The target is a bacterial CRISPR-associated protein.

Target sequence: MYKKILIAVSNHPPEQWGDEQKAGWDEIVFIPFPNVPARLTRQEVREMAYNLACQIIKIWDEKTRGGEIVYLWLAGEYSLTVFTIEQLLEYFPQHGYHLFNRMVFPTSERVVYEEKDEEGNVIKKSVFKFVQWR

Starting minibinder: RRVYTAEEIAGKDFDPSDPEDMGEIYDLLDQAKAVDPEKARKLRFAIGLRFVGSLTPEQFSAIARRAQ

All structures and outcomes here are computed rather than measured, with each effect drawn from a comparison of predicted interfaces.

If F45I, G48Y and R65K are engineered into this binder, the target is predicted to find it a far looser partner. In the starting design, Phe45 rests against target Ile57, Gln87, Glu90 and Tyr91, the Gly48 backbone hydrogen-bonds to target Tyr50, and Arg65 pairs with target Glu47. The candidate has no reliable modelled placement, and the loss cannot be assigned to one replacement.

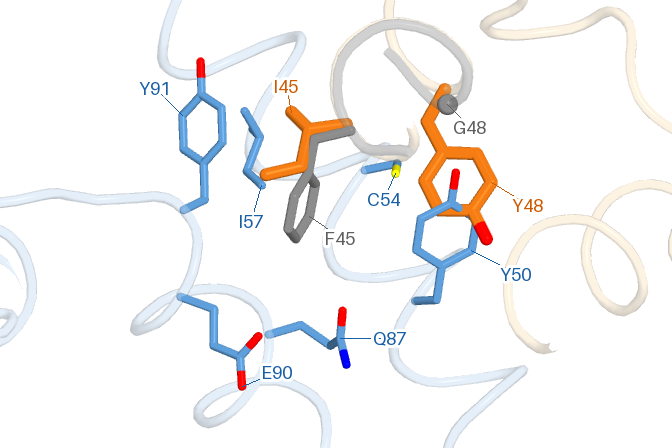
F45I and G48Y are overlaid on the earlier pose, with old side chains gray, new ones orange, and target residues, including Tyr50, Ile57 and Tyr91, blue. Here and below, any dashes link polar atoms that lie close in one sampled model; only those that persist from model to model count as bonds in the text.

The G48A variant, set against the current lead (still the starting design), is a far weaker predicted binder. One added methyl group leaves the complex without a dependable arrangement. Glycine probably lets the binder helix approach target Tyr50 so closely that no side chain fits.

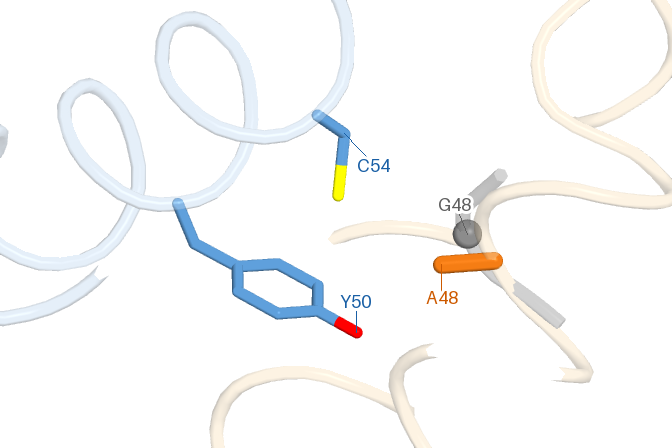
G48A is shown beside target Tyr50 and Cys54.

With A64V, the binder is expected to bind less tightly. Valine touches target Glu47 and Tyr50 just as alanine does, while binder Ser61 gains contact with target Glu47 and binder Arg41 leaves target Glu90. The branched side chain may nudge the binder out of its seat.

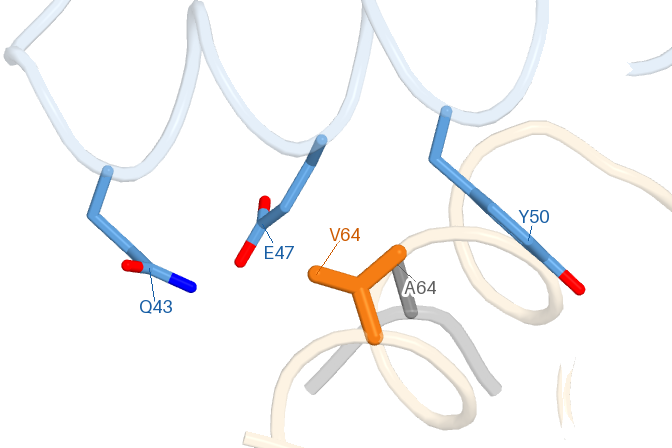
A64V is shown with target Gln43, Glu47 and Tyr50.

Our model estimates that R44P, G48I and F60W together greatly diminish binding. All three original residues engage target Tyr50, and the candidate cannot be placed with confidence. Proline may distort the helix and tryptophan may be too large, though G48A suggests that losing glycine could suffice.

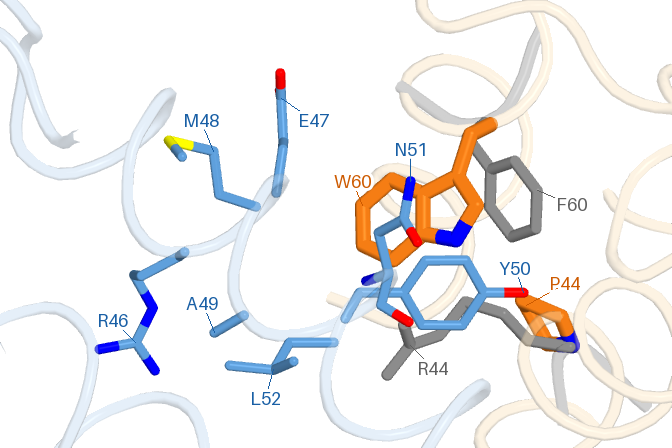
F60W and R44P are overlaid on the earlier pose near target Glu47, Tyr50 and Asn51.

It seems from the prediction that the F45K variant binds far less strongly than the current lead. No convincing complex emerges. A flexible, charged lysine is presumably a poor substitute for a ring that covers target Ile57 and Tyr91, even with the target's acidic Glu90 nearby.

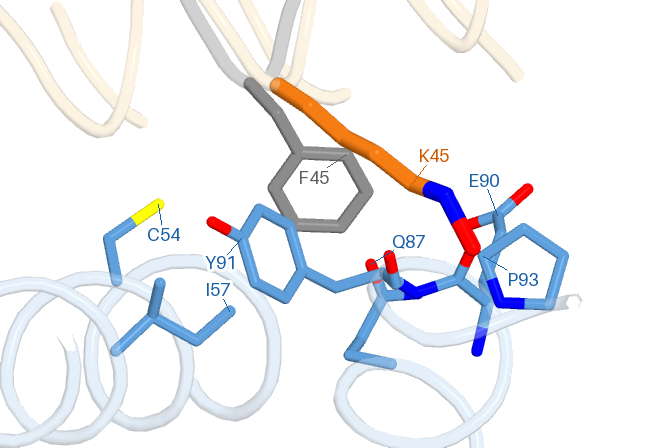
F45K is shown among target Ile57, Gln87, Glu90 and Tyr91.

If R44K is built in, the target is expected to find the binder a tighter partner. Lysine keeps arginine's packing and backbone hydrogen bond with target Tyr50, and its hydrogen bond to target Gln87. It adds a salt bridge to target Glu90, perhaps because the shorter chain positions its charge better. Binder Phe45, Phe60 and Ser61 also gain contact with target Tyr50, Cys54 and Glu47, respectively. This candidate becomes the current lead.

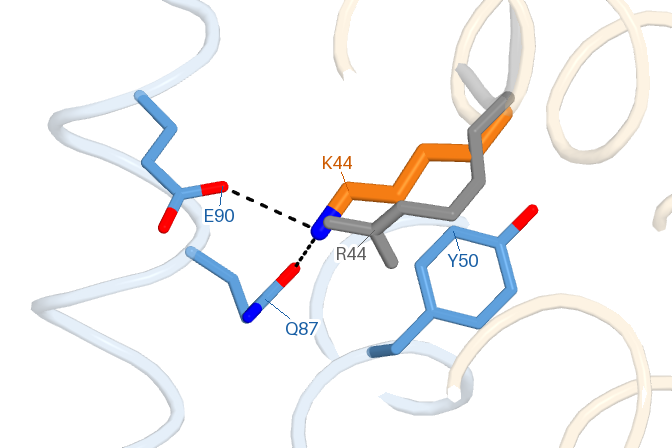
R44K is shown with target Tyr50, Gln87 and Glu90.

The V52T variant, set against the current lead, is computed to be a much weaker binder. Binder Val52 nestles against target Cys54, Gln55 and Lys58, whereas the threonine candidate has no trustworthy placement. The two side chains are nearly the same shape, which points to the cost of burying a hydroxyl in place of a methyl group.

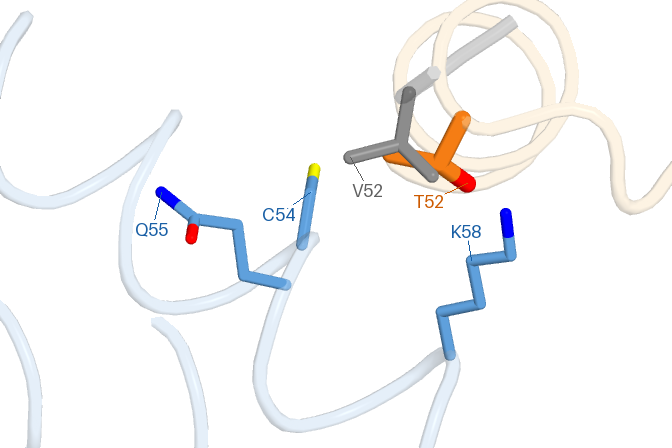
V52T is shown against target Cys54, Gln55 and Lys58.

With V52T, P57Q and S61A, the binder is expected to bind far less tightly. In the current lead, Pro57 makes no lasting contact and Ser61 hydrogen-bonds to target Glu47. The candidate's position is uncertain, as with V52T alone, so it reveals little about the other two replacements.

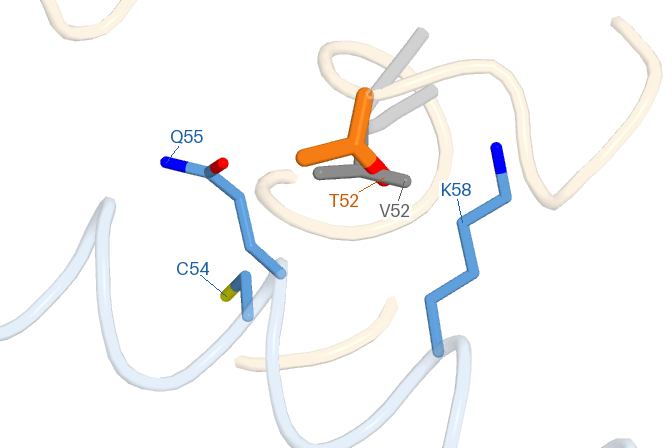
This candidate's V52T is shown with target Cys54, Gln55 and Lys58.

Our model estimates that Q68H diminishes binding. The binder's terminal glutamine hydrogen-bonds to target Gln43, which histidine only grazes. The stiffer ring probably cannot present a bonding group where the flexible amide does.

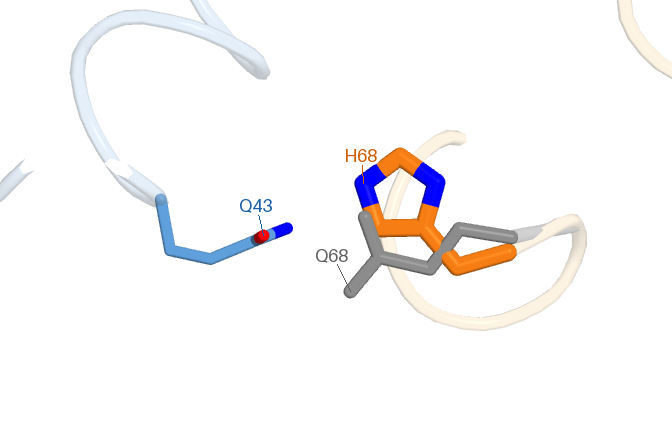
Q68H is shown beside target Gln43.

It seems that the variant carrying R50K, P57Q and S61A binds more strongly than the current lead in the prediction. Binder Gln57 now lies against target Met48 and hydrogen-bonds to target Asn51. Binder Ala61 gives up serine's hydrogen bond to target Glu47 but still touches it, and binder position 50 has no steady contact before or after. Binder Arg41 also gains a hydrogen bond to the backbone of target Glu90. The glutamine is a plausible contributor, but no candidate isolates it. All three replacements are carried forward.

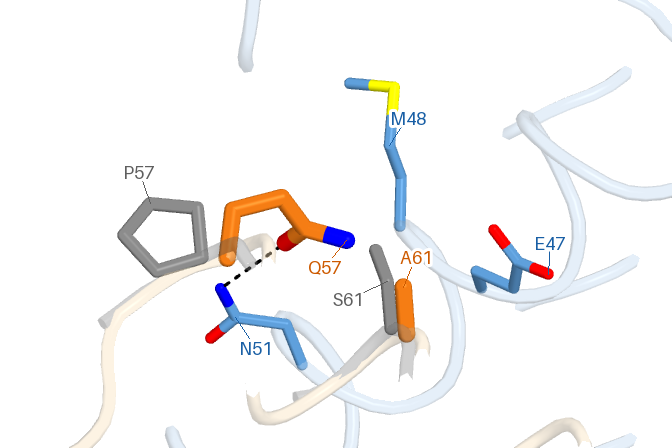
P57Q and S61A are shown with target Glu47, Met48 and Asn51.

If R41L, K44E and A61E are introduced, the target is predicted to find this binder a much looser partner. No reliable complex is modelled. Two positive charges beside target Glu90 disappear, and new carboxylates would face target Glu90 and Glu47, so repulsion is a likely factor.

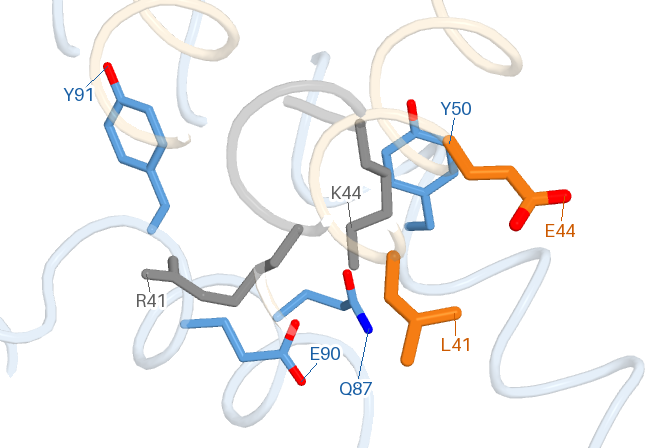
K44E and R41L are overlaid on the earlier pose near target Tyr50, Gln87 and Glu90.

The variant with L49G, Q57N and A61K, set against the current lead, is a far weaker predicted binder. Binder Leu49 fills the space among target Cys54, Ile57, Lys58 and Tyr91, which glycine scarcely reaches. The shorter Asn57 loses glutamine's contacts, and binder Gln68 loses its hydrogen bond. A new salt bridge from binder Lys61 to target Glu47 does not compensate.

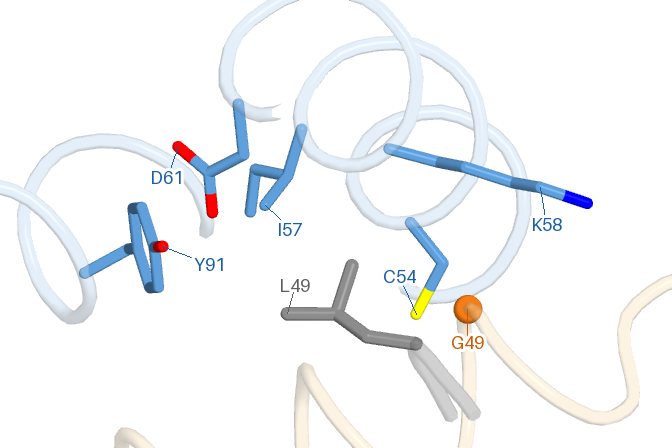
L49G is shown with target Cys54, Ile57, Lys58 and Tyr91.

With L49F, the binder is expected to bind much less tightly. The ring keeps target Ile57 and Lys58 and reaches Asp61, but abandons Cys54 and Tyr91. Binder Arg41 loses its hydrogen bond, and binder Phase45 parts from target Tyr50. Shape appears to matter here as well as hydrophobicity.

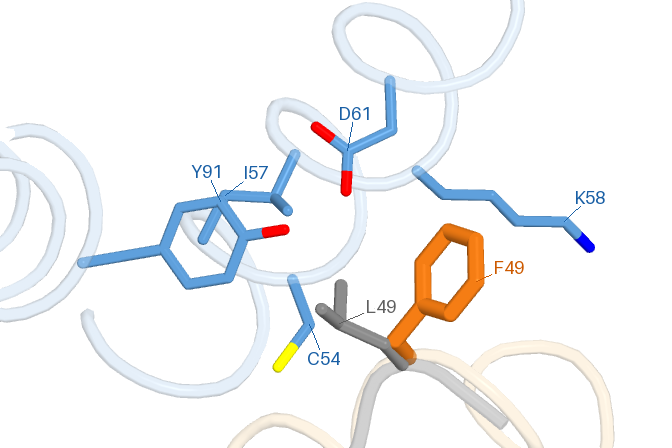
L49F is shown with target Cys54, Ile57, Lys58, Asp61 and Tyr91.

Our model estimates that G53W boosts binding. This loop glycine makes no sustained contact, whereas tryptophan spreads over target Gln55, Lys58 and Ile59, and the backbone of binder Leu49 gains a hydrogen bond to target Lys58. The broad indole probably buries extra surface at the rim without crowding the center. This candidate becomes the current lead.

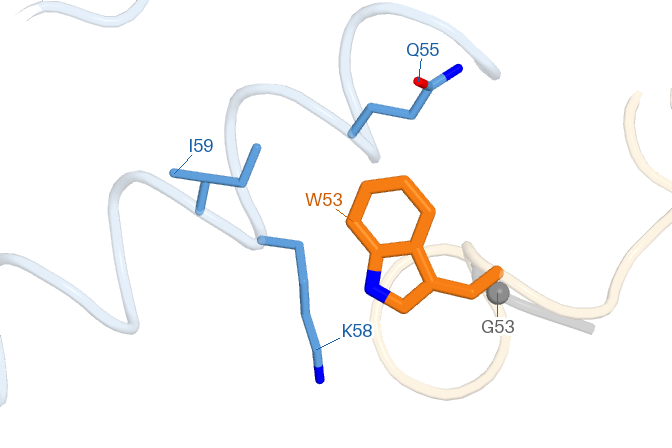
G53W is shown with target Gln55, Lys58 and Ile59.

It seems that the K44L, F45A and A61V variant, as modelled, binds far less strongly than the current lead. Its placement is unresolved. It lacks both the lysine that pairs with target Glu90 and the ring that covers target Ile57 and Tyr91, and it adds bulk beside target Glu47. These effects cannot be separated.

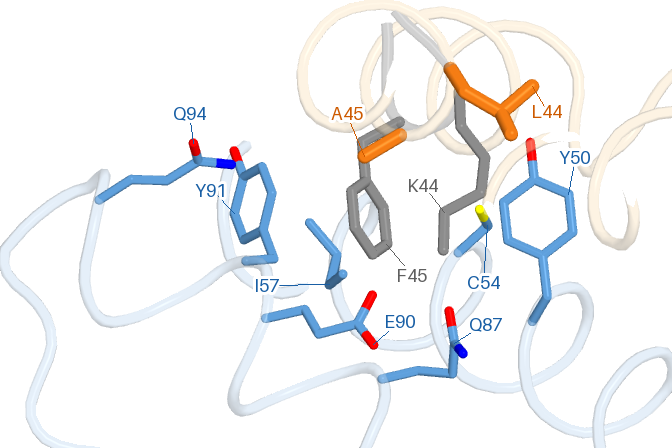
F45A and K44L are overlaid on the earlier pose near target Tyr50, Ile57, Glu90 and Tyr91.

If K42G is engineered in, the target is predicted to find the binder an essentially unchanged partner. Neither residue steadily touches the target, which probably explains the tolerance, although neighboring binder Arg41 loses its hydrogen bond. The current lead keeps Lys42.

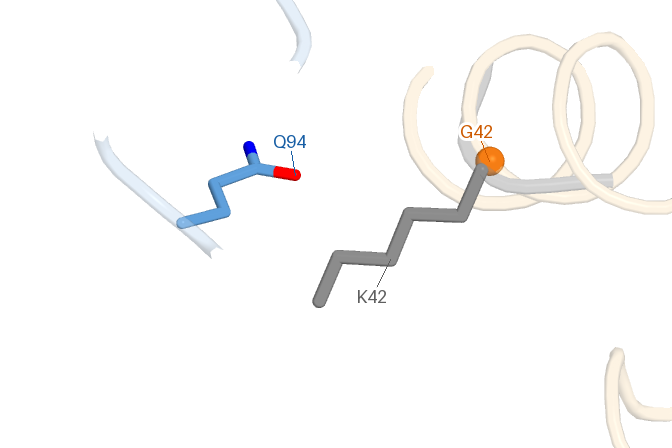
K42G is shown with target Gln94.

The R41D, L49I and F60V variant, compared with the current lead, is computed to be a much weaker binder. Binder Asp41 brings a like charge close to target Glu90, and binder Val60 keeps target Tyr50 but loses Asn51 and Cys54. Binder Trp53 and Gln57 also shed packing. Isoleucine preserves leucine's contacts, so suspicion falls on the other two replacements, without proof that L49I is harmless.

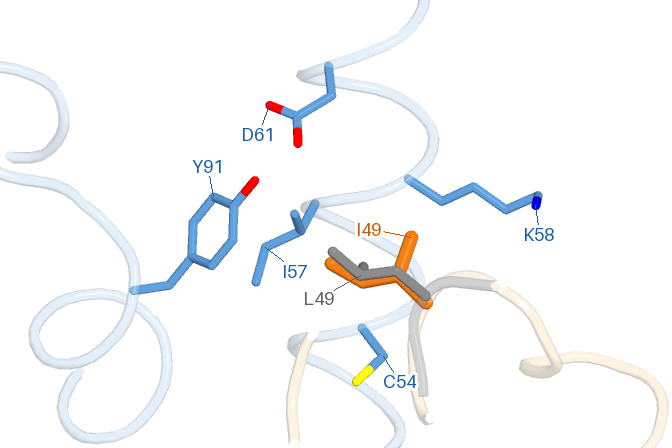
L49I is shown among target Cys54, Ile57, Lys58 and Tyr91.

With V52Y, the binder is expected to bind far less tightly. Tyrosine retains valine's partners and even adds hydrogen bonds to target Asn51 and Gln55. However, binder Trp53 loses target Gln55 and Ile59, and binder Gln57 loses target Met48. Together with V52T, this suggests that the site needs a side chain both compact and nonpolar.

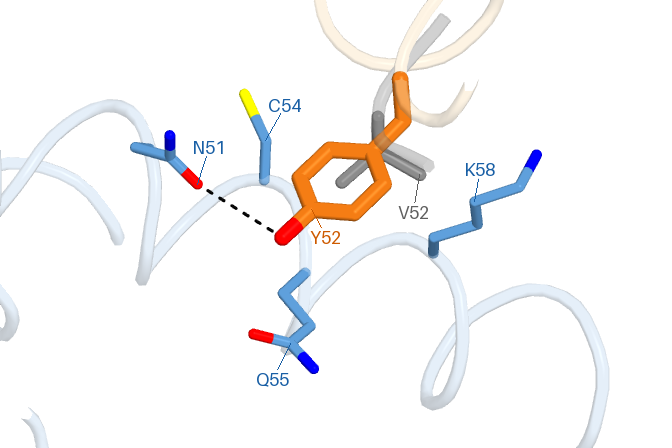
V52Y is shown with target Asn51, Cys54, Gln55 and Lys58.

Our model estimates that L49A sharply diminishes binding. Alanine merely brushes target Cys54, Ile57 and Lys58 and no longer reaches Tyr91, while binder Trp53 and Gln57 lose some packing. The site is probably left underfilled, and the current lead stands.

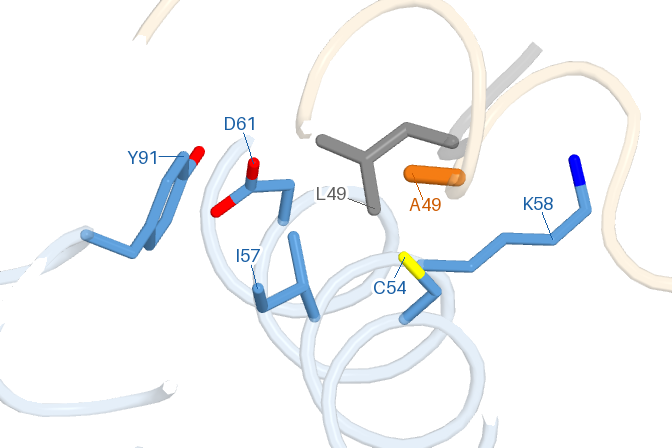
L49A is shown with target Cys54, Ile57, Lys58 and Tyr91.

The best design overall carries R44K, R50K, G53W, P57Q and S61A. Its interface is modelled with confidence, and it is predicted to bind far better than the starting design.

Final sequence: RRVYTAEEIAGKDFDPSDPEDMGEIYDLLDQAKAVDPEKARKLKFAIGLKFVWSLTQEQFAAIARRAQ

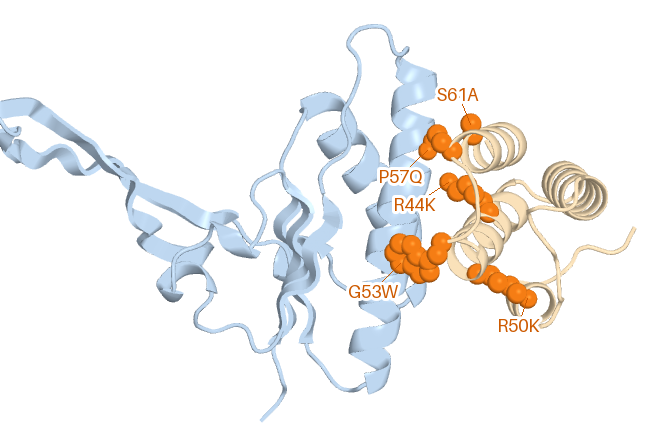
The final complex is shown with the target pale blue, the binder pale orange, and side chains that differ from the start as orange spheres.

The predictions favor a closely fitted, nonpolar center on the binder. Gly48 leaves room for target Tyr50, the rings of Phe45 and Phe60 flank that residue, Leu49 fits among target Cys54, Ile57, Lys58 and Tyr91, and a compact Val52 sits alongside. Around this center, they favor lysine at binder position 44 facing target Glu90, tryptophan at 53 reaching target Ile59, and glutamine at 68 bonding to target Gln43. Binder Arg41, Gln57, Phe60 and Ala61 also appear suitable, though they are varied only in combination.

The changes to avoid in the binder are a side chain at 48, a charge in place of the ring at 45, a much smaller or an aromatic residue at 49, polarity or bulk at 52, branching at 64, and probably acidic residues facing target Glu47 or Glu90. In these predictions, an added hydrogen bond or salt bridge does not make up for disturbed packing.